# Editing a nanobody against a thymidylate kinase-like protein

The target is a thymidylate kinase-like domain-containing protein from Micrococcaceae.

Target sequence: MITTEITQRPVHHPKALRFSGTLIVLGIDGSGKSTAVAALVHALKQEDVLAQRVANPAARKWLNHRVANSRFEISRATQDGIESIFRLFNVARNTIKASLFSGVTVMDRHVACQLALRQVRGLPQGRFFLWLALACAKDADVVVLDVGADTAYSRIQQRGEDTETKEFLEASRNAYLEMAARHKWTVISSAQRVDGVVDELLAVLDK

Starting nanobody, numbered sequentially along the chain: EVQLVESGGGLVQAGGSLRLSCVASGITLKNRVMAWYRQPPGNERDWVATIIDSTTSYADSVKGRFTVSRDNAKNTLYLQMNSLEPEDTATYYCWDLYLNIWGQGTLVTVSS

This is the structural model for those sequences.
């Protein structure tokens, strides 16, 4: 009893954390991914661990806006192609950046995000993208932050981001969880406080 | 204490069927994300099937032959395996994705 209470107090303990490496954080919109990544990087720096955050966007929000404001009709396959190019460029650049960095690199999204999106859109997954995801992530830890689609939707609505339906969020969530099961990626609930999510992310790094 | 206990394994001839059960205690299986894995002799654990709420997905090697289901009243996860092949010989595990806990496994042997 007394030991449990002592370990619950904020005590700054040195941990055997990795001095280099890559953590890839995946999850649907509204899963708290960006908040958790930012909080993790802050926590690492407080432990005197070199850390950087990089993002691998596909410019999906920007592209959706351009399509909505134009008279052009763009197929799902064409949109996927454009997004894939943006994602691949950013992943390639950030993989090089991570290889040159002596600390921990935390990646917000990766090639797997486009694979999940292809599944939701009914597009072929692509053996090249699977190969590339595996190649770029072979020495990285991959984590999926998960929250129920209703909760994610409510979070998005609260922020004024209303471009995604509950059905899209549910399908995207299922795609991420299926990949996590298939590839044995760690799943962390983001239905808890951000401190709890950060503690679980630190545990992934401290293996 | 959370436990997952697999049962229903055994020896079956090729083309036969088995139903595996995974009884949970310490947690309620309703709406949890659960998976079945298998470990062939001398190999790593391979993913078999996943159930997310009411949605199911399957590995290509078992699609159309295996069915995962959940009985919330009995707090039990099932794997119905039909048209079994010798390549399906493995120890089968149920797995909770969030808690990252495994059962002890149940051995399935498919003879030719």
């Amino acid at each position: 009893m007394i030991t449990t209470e002592i370990t619950q107090r904020p005590v700054h303990h040195p941990k055997a954390l990795r001095f280099s490496g890559t953590l890839i954080v995946l999850g649907i919109d509204g899963s708290g991914k960006s908040t958790a990544v930012a909080a993790l990087v802050h926590a690492l720096k407080q432990e005197d661990v070199l850390a950087q955050r990089v993002a691998n966007p596909a410019a999906r929000k920007w592209l959706n806006h351009r399509v909505a404001n134009s008279r052009f009709e763009i197929s799902r396959a064409t949109q996927d192609g454009i997004e894939s190019i943006f994602r691949l460029f950013n992943v390639a650049r950030n993989t090089i950046k991570a290889s040159l960095f002596s600390g921990v690199t935390v990646m917000d999204r990766h090639v797997a995000c486009q694979l999940a999106l292809r599944q939701v859109r009914g597009l072929p997954q692509g053996r090249f993208f699977l190969w590339l995801a595996l190649a770029c992530a072979k020495d990285a830890d991959v984590v999926v932050l998960d929250v129920g689609a209703d909760t994610a939707y409510s979070r998005i609505q609260q922020r004024g981001e209303d471009t995604e339906t509950k059905e899209f969020l549910e399908a995207s969530r299922n795609a991420y969880l299926e990949m996590a099961a298939r590839h044995k990626w760690t799943v962390i609930s983001s239905a808890q406080r951000v401190d709890g999510v950060v503690d679980e992310l630190l545990a992934v790094l401290d293996k | 204490e959370v436990q997952l206990v697999e049962s229903g394994g055994g020896l079956v001839q090729a083309g036969g069927s088995l139903r595996l059960s995974c009884v949970a205690s310490g947690i309620t299986l309703k709406n949890r994300v659960m998976a079945w894995y298998r470990q062939p002799p001398g190999n790593e654990r391979d993913w078999v099937a996943t159930i997310i709420d009411s949605t199911t997905s399957y590995a290509d090697s078992v699609k159309g032959r295996f069915t995962v289901s959940r009985d919330n009243a009995k707090n039990t996860l099932y794997l119905q395996m039909n048209s079994l092949e010798p390549e399906d010989t493995a120890t089968y595990y149920c797995w909770d994705l969030y808690l990252n806990i495994w059962g002890q496994g149940t051995l399935v042997t498919v003879s030719s």

All structures and binding effects here were computed, and only experiments could confirm them.

## Step 1: T50Y

With T50Y, predicted affinity fell sharply. The binder's Thr50, in CDR2, had rested against Ala181 on a target helix, whereas the tyrosine variant could not be placed reliably. A bulky ring probably had too little room there. The starting design remained the current lead.

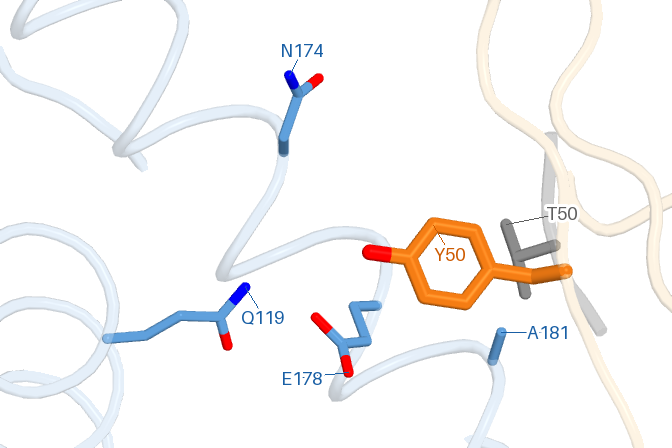
T50Y near target Glu178 and Ala181, with the old side chain gray, the new one orange and target residues blue. In every panel, a dashed line is a polar contact in that particular model; the discussion ignores those that don't recur across predictions.

## Step 2: K30S+T55R+S57T+Y98R

K30S+T55R+S57T+Y98R was expected to be a much weaker binder and was dropped. In CDR3, Tyr98 had hydrogen-bonded to the target's Asp146 and lain against Val187 and Ser189. In CDR2, Ser57 had contacted target Glu178 and Thr55 had grazed Asn174, while Lys30 in CDR1 had no lasting partner. The variant's placement was uncertain, and no single edit could be blamed.

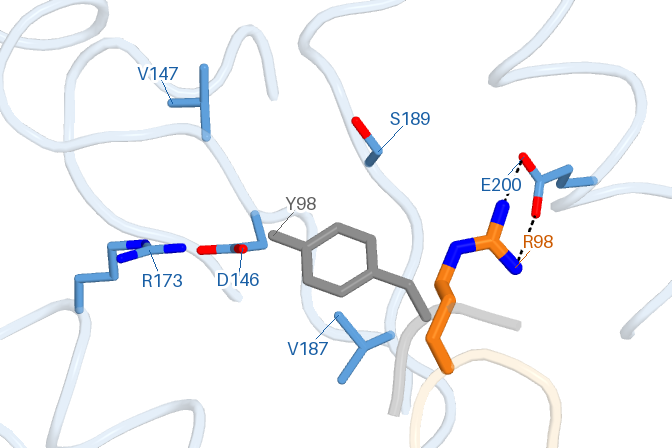
Y98R with target Asp146, Val187 and Ser189.

## Step 3: I52L+Y58R+L97I+Y98G

Predicted affinity was far lower for I52L+Y58R+L97I+Y98G, so the current lead stayed. The binder's Ile52 had covered target Asn174 and Leu177, Leu97 had met Ala181 and Val187, and Tyr58 had brushed Arg182. Glycine removed the ring and hydroxyl of Tyr98 altogether. That was a plausible cost, but with simultaneous edits and no dependable binding geometry, the cause stayed open.

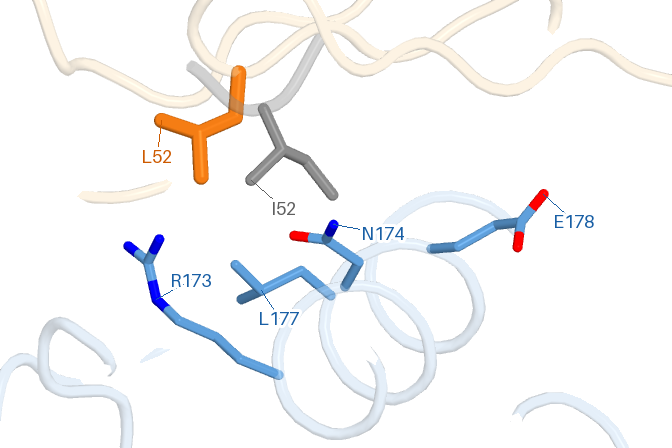
I52L, superimposed on the earlier design's pose, near target Asn174 and Leu177.

## Step 4: T55R

T55R alone lowered predicted affinity and was not kept. The binder's Thr55 had only skimmed target Asn174, yet a long, charged arginine there left the binding mode unresolved. So faint a contact did not explain the loss. The larger drop in step 2 suggested that the other edits there had added to the damage.

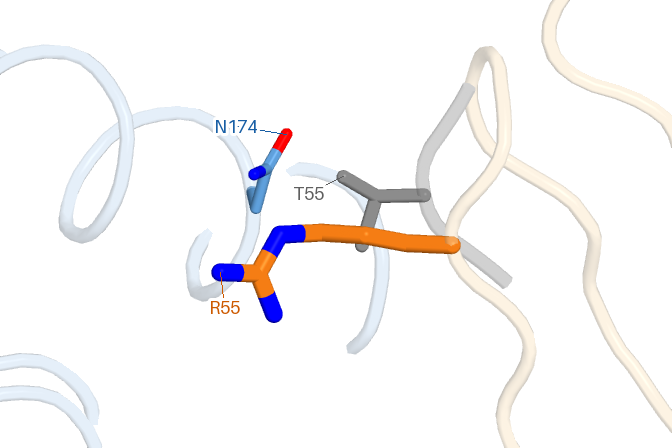
T55R beside target Asn174.

## Step 5: S57H

S57H left predicted affinity essentially unchanged, and the current lead was retained. Histidine lay against target Glu178, as serine had. Elsewhere, the binder's Tyr37 gained a hydrogen bond to the Arg182 backbone, and its Trp95 settled against Ala181 and Lys184. Meanwhile, binder Arg45 lost its backbone hydrogen bond to Lys184, and Trp47 left Ala181.

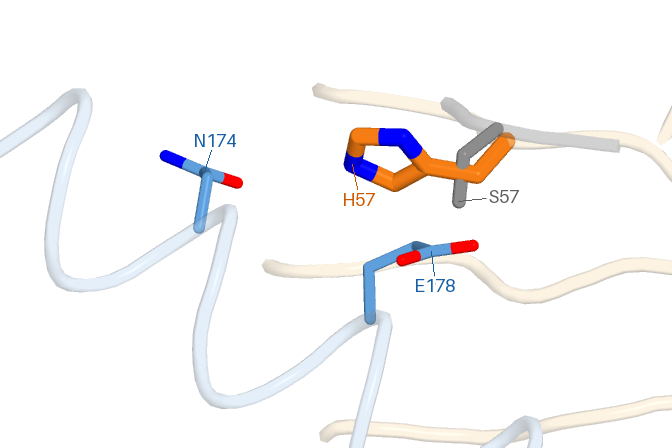
S57H with target Asn174 and Glu178.

## Step 6: D53S

D53S was expected to be a stronger binder and became the current lead. Asp53, in CDR2, had formed a salt bridge with target Arg173 but also sat near the like-charged Glu170. Serine made no persistent contact. Relief from repulsion, or from partly shielding a charge from water, may have outweighed the lost bridge. The contact changes seen elsewhere in step 5 recurred, so they were unlikely to explain the gain alone.

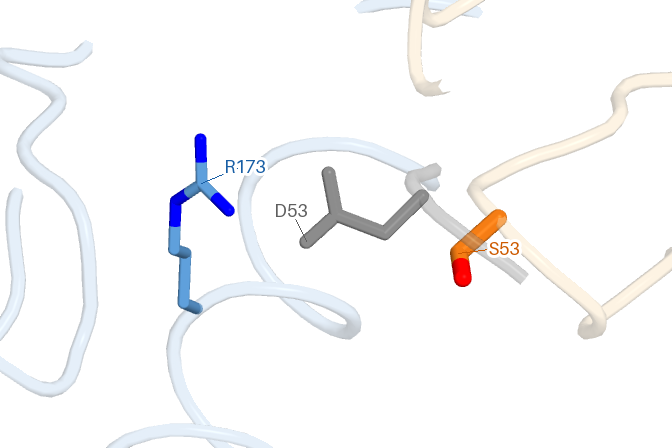
D53S near target Arg173.

## Step 7: T50S+I52R+S57D+Y98E

T50S+I52R+S57D+Y98E brought a steep fall in predicted affinity and was discarded. In the current lead, Thr50 met target Ala181, Ile52 spanned Asn174, Leu177 and Glu178, and Ser57 and Tyr98 hydrogen-bonded to Glu178 and Asp146, respectively. The variant had no trustworthy docked position. Putting a charge by Leu177 or an acid by Asp146 could have hurt, but neither effect was isolated.

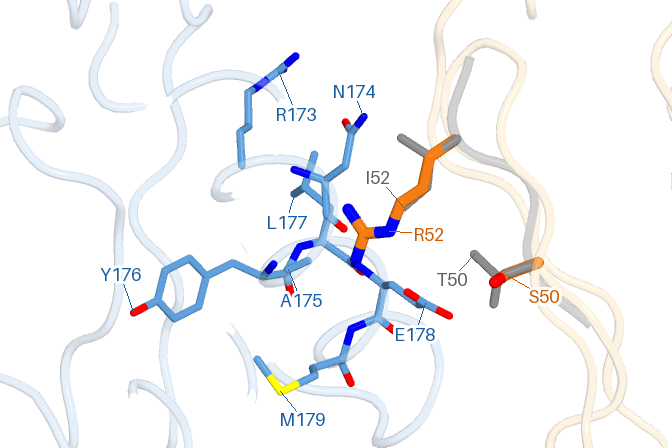
I52R and T50S, overlaid on the earlier design's pose, near target Asn174, Leu177 and Glu178.

## Step 8: Y98H

Predicted affinity rose greatly with Y98H, which joined D53S in the current lead. Histidine kept the hydrogen bond to target Asp146 and the contact with Val187, while giving up Ser189 and reaching Leu177. The neighboring binder residue Leu97 also gained contact with Leu177. The shorter ring apparently let CDR3 sit more snugly between helix and strand while still satisfying the acid.

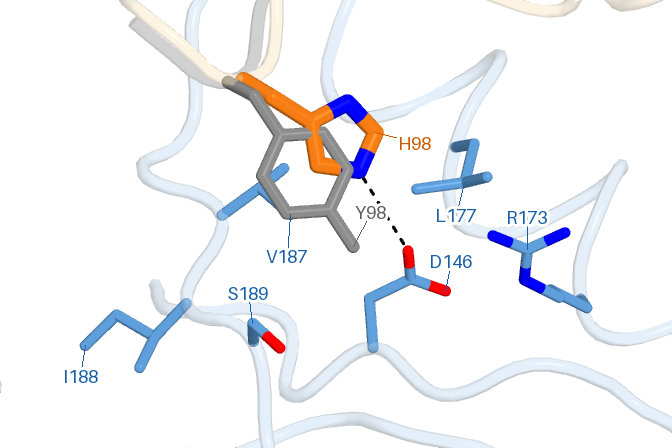
Y98H among target Asp146, Leu177, Val187 and Ser189.

## Step 9: H98D

H98D was expected to be a far weaker binder, so histidine stayed. His98 had paired with target Asp146 while touching Leu177 and Val187, but with aspartate no convincing arrangement emerged. A carboxylate would likely repel Asp146, normally cannot donate a hydrogen bond, and offers little to hydrophobic neighbors.

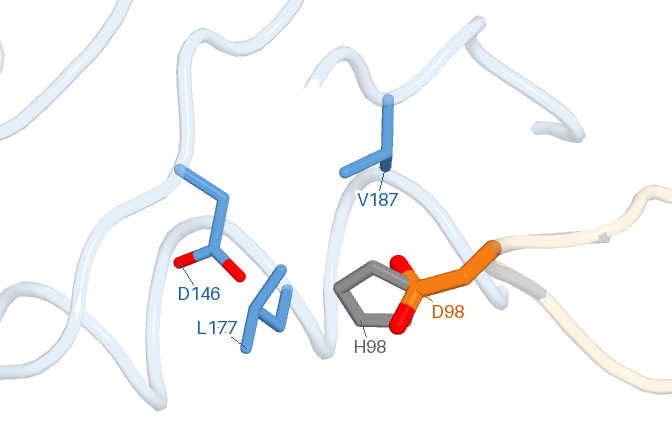
H98D, placed on the earlier design's pose, with target Asp146, Leu177 and Val187.

## Step 10: T50S+I52V+S57T+L97V

Predicted affinity was higher with T50S+I52V+S57T+L97V, and the whole set entered the current lead. Val52 preserved isoleucine's contacts with target Asn174, Leu177 and Glu178. Val97 held Ala181 and Val187 but relinquished Leu177 and Ala180. Ser50 only grazed Ala181 and Arg182, and Thr57 only brushed Glu178, without serine's hydrogen bond.

The binder's Tyr37 also gained a hydrogen bond to the Lys184 backbone. Mostly smaller side chains may have allowed closer seating, though no individual edit could be credited.

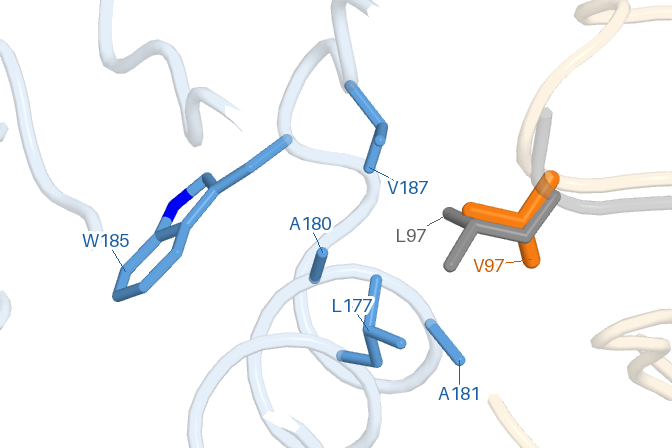
L97V with target Leu177, Ala180, Ala181 and Val187.

## Step 11: T57D

T57D made no real difference to predicted affinity and was not carried forward. The binder's Thr57 had lightly touched target Glu178, whereas aspartate formed a salt bridge with Arg182. The cost of stripping water from the charges, or the nearby Glu178, may have cancelled the benefit. Together with step 5, this suggested a tolerant position.

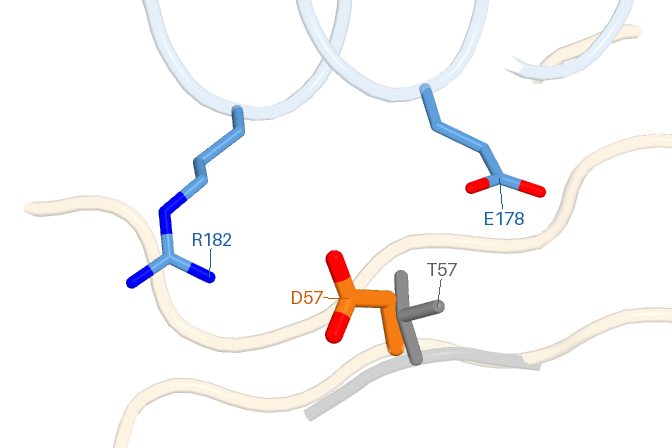
T57D with target Glu178 and Arg182.

## Step 12: W95L

With W95L, predicted affinity dropped heavily, and the current lead stood. Trp95, in CDR3, had lain against target Ala181 and Lys184. Leucine held neither, and the binder shifted. Its Tyr37 lost the hydrogen bond to the Arg182 backbone, Val52 left Leu177, and Val97 traded Val187 for Leu177. Hydrogen bonds gained from binder Arg45 to Lys184 and Thr57 to Glu178 evidently did not compensate.

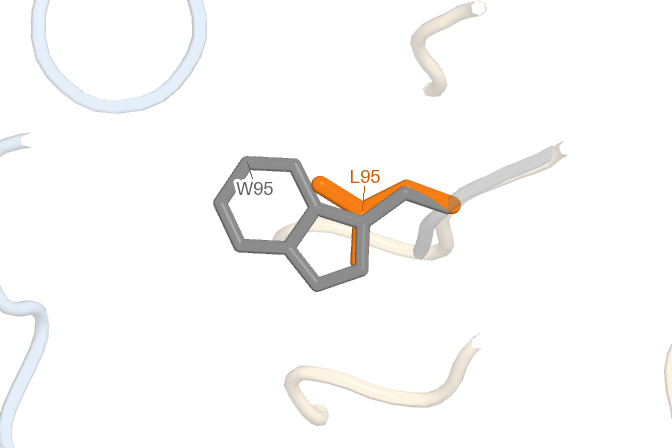
W95L, with the old binder overlaid on the new pose and no target residue near enough to draw.

## Step 13: S53L

S53L was expected to be a weaker binder, so serine was kept. The binder's Ser53 had just skimmed target Asn174, and leucine made only glancing contact with Glu170 and Asn174. This polar edge probably offered a hydrophobic side chain little burial. Binder Thr57 gained a hydrogen bond and closer contact with Glu178, but the contacts did not clearly explain the decline.

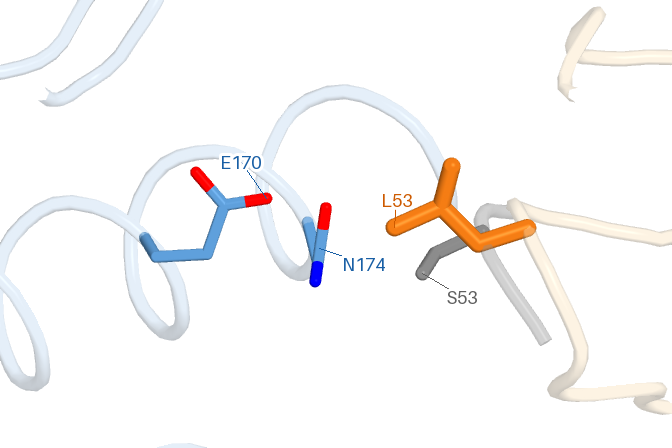
S53L near target Glu170 and Asn174.

## Step 14: W95I

Predicted affinity was much lower with W95I, leaving the current lead in place. Isoleucine lost tryptophan's contacts with target Ala181 and Lys184, and the nanobody moved. Its Tyr37 gave up hydrogen bonds to the Arg182 and Lys184 backbones, and Val52 lost Leu177. Some new contacts formed, including binder Val33 with Asn174, but as with leucine, hydrophobicity alone seemed unable to replace the broad indole ring.

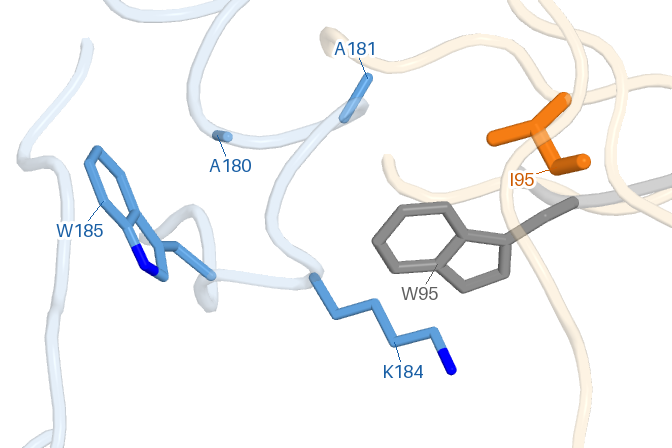
W95I with target Ala180, Ala181, Lys184 and Trp185.

## Step 15: W95S

W95S also caused a large fall in predicted affinity and was set aside. Serine had no stable target partner, and the binder slid, losing the same Tyr37 and Val52 contacts as in step 14. As with leucine and isoleucine, binder Arg45 regained its backbone hydrogen bond to target Lys184. Tryptophan thus appeared to brace the binder's orientation in a way these smaller residues could not.

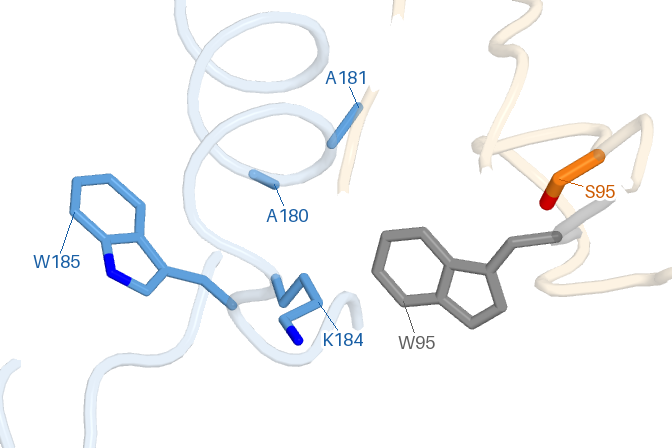
W95S near target Ala181 and Lys184.

## What the predictions favor

The best design was the one from step 10, carrying T50S+I52V+D53S+S57T+L97V+Y98H. It had a confidently modelled interface and far higher predicted affinity than the start.

Final sequence: EVQLVESGGGLVQAGGSLRLSCVASGITLKNRVMAWYRQPPGNERDWVASIVSSTTTYADSVKGRFTVSRDNAKNTLYLQMNSLEPEDTATYYCWDVHLNIWGQGTLVTVSS

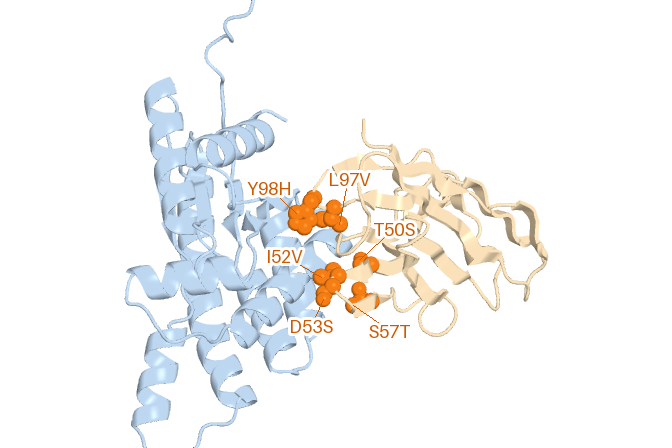
The final complex, with the target pale blue, the binder pale orange and side chains that differ from the start as orange spheres.

The modelled site comprised the target's helical surface from Asn174 to Arg182, the loop residue Lys184, and the strand residues Asp146 and Val187. The predictions favored a compact, hydrogen-bonding ring at binder position 98, where histidine paired with Asp146 and touched Leu177 and Val187. They also favored a large aromatic, Trp95, against Ala181 and Lys184.

Modest hydrophobic side chains suited the rest of this patch, with binder Val33 and Val52 on Leu177 and Val97 on Ala181 and Val187. Small polar residues suited positions 50 and 53, although the edits at 50, 52 and 97 were favorable only as part of a set. The binder's framework, never edited, contributed too: Tyr37 hydrogen-bonded to the backbone of Ala181, Arg182 and Lys184, Trp47 met Arg182, and Trp102 met Lys184.

The predictions argued against an acid at binder position 98, a smaller aliphatic or polar residue at 95, tyrosine at 50, arginine at 55, and aspartate or leucine at 53. Position 57 tolerated varied side chains, but even a new salt bridge there added no predicted affinity.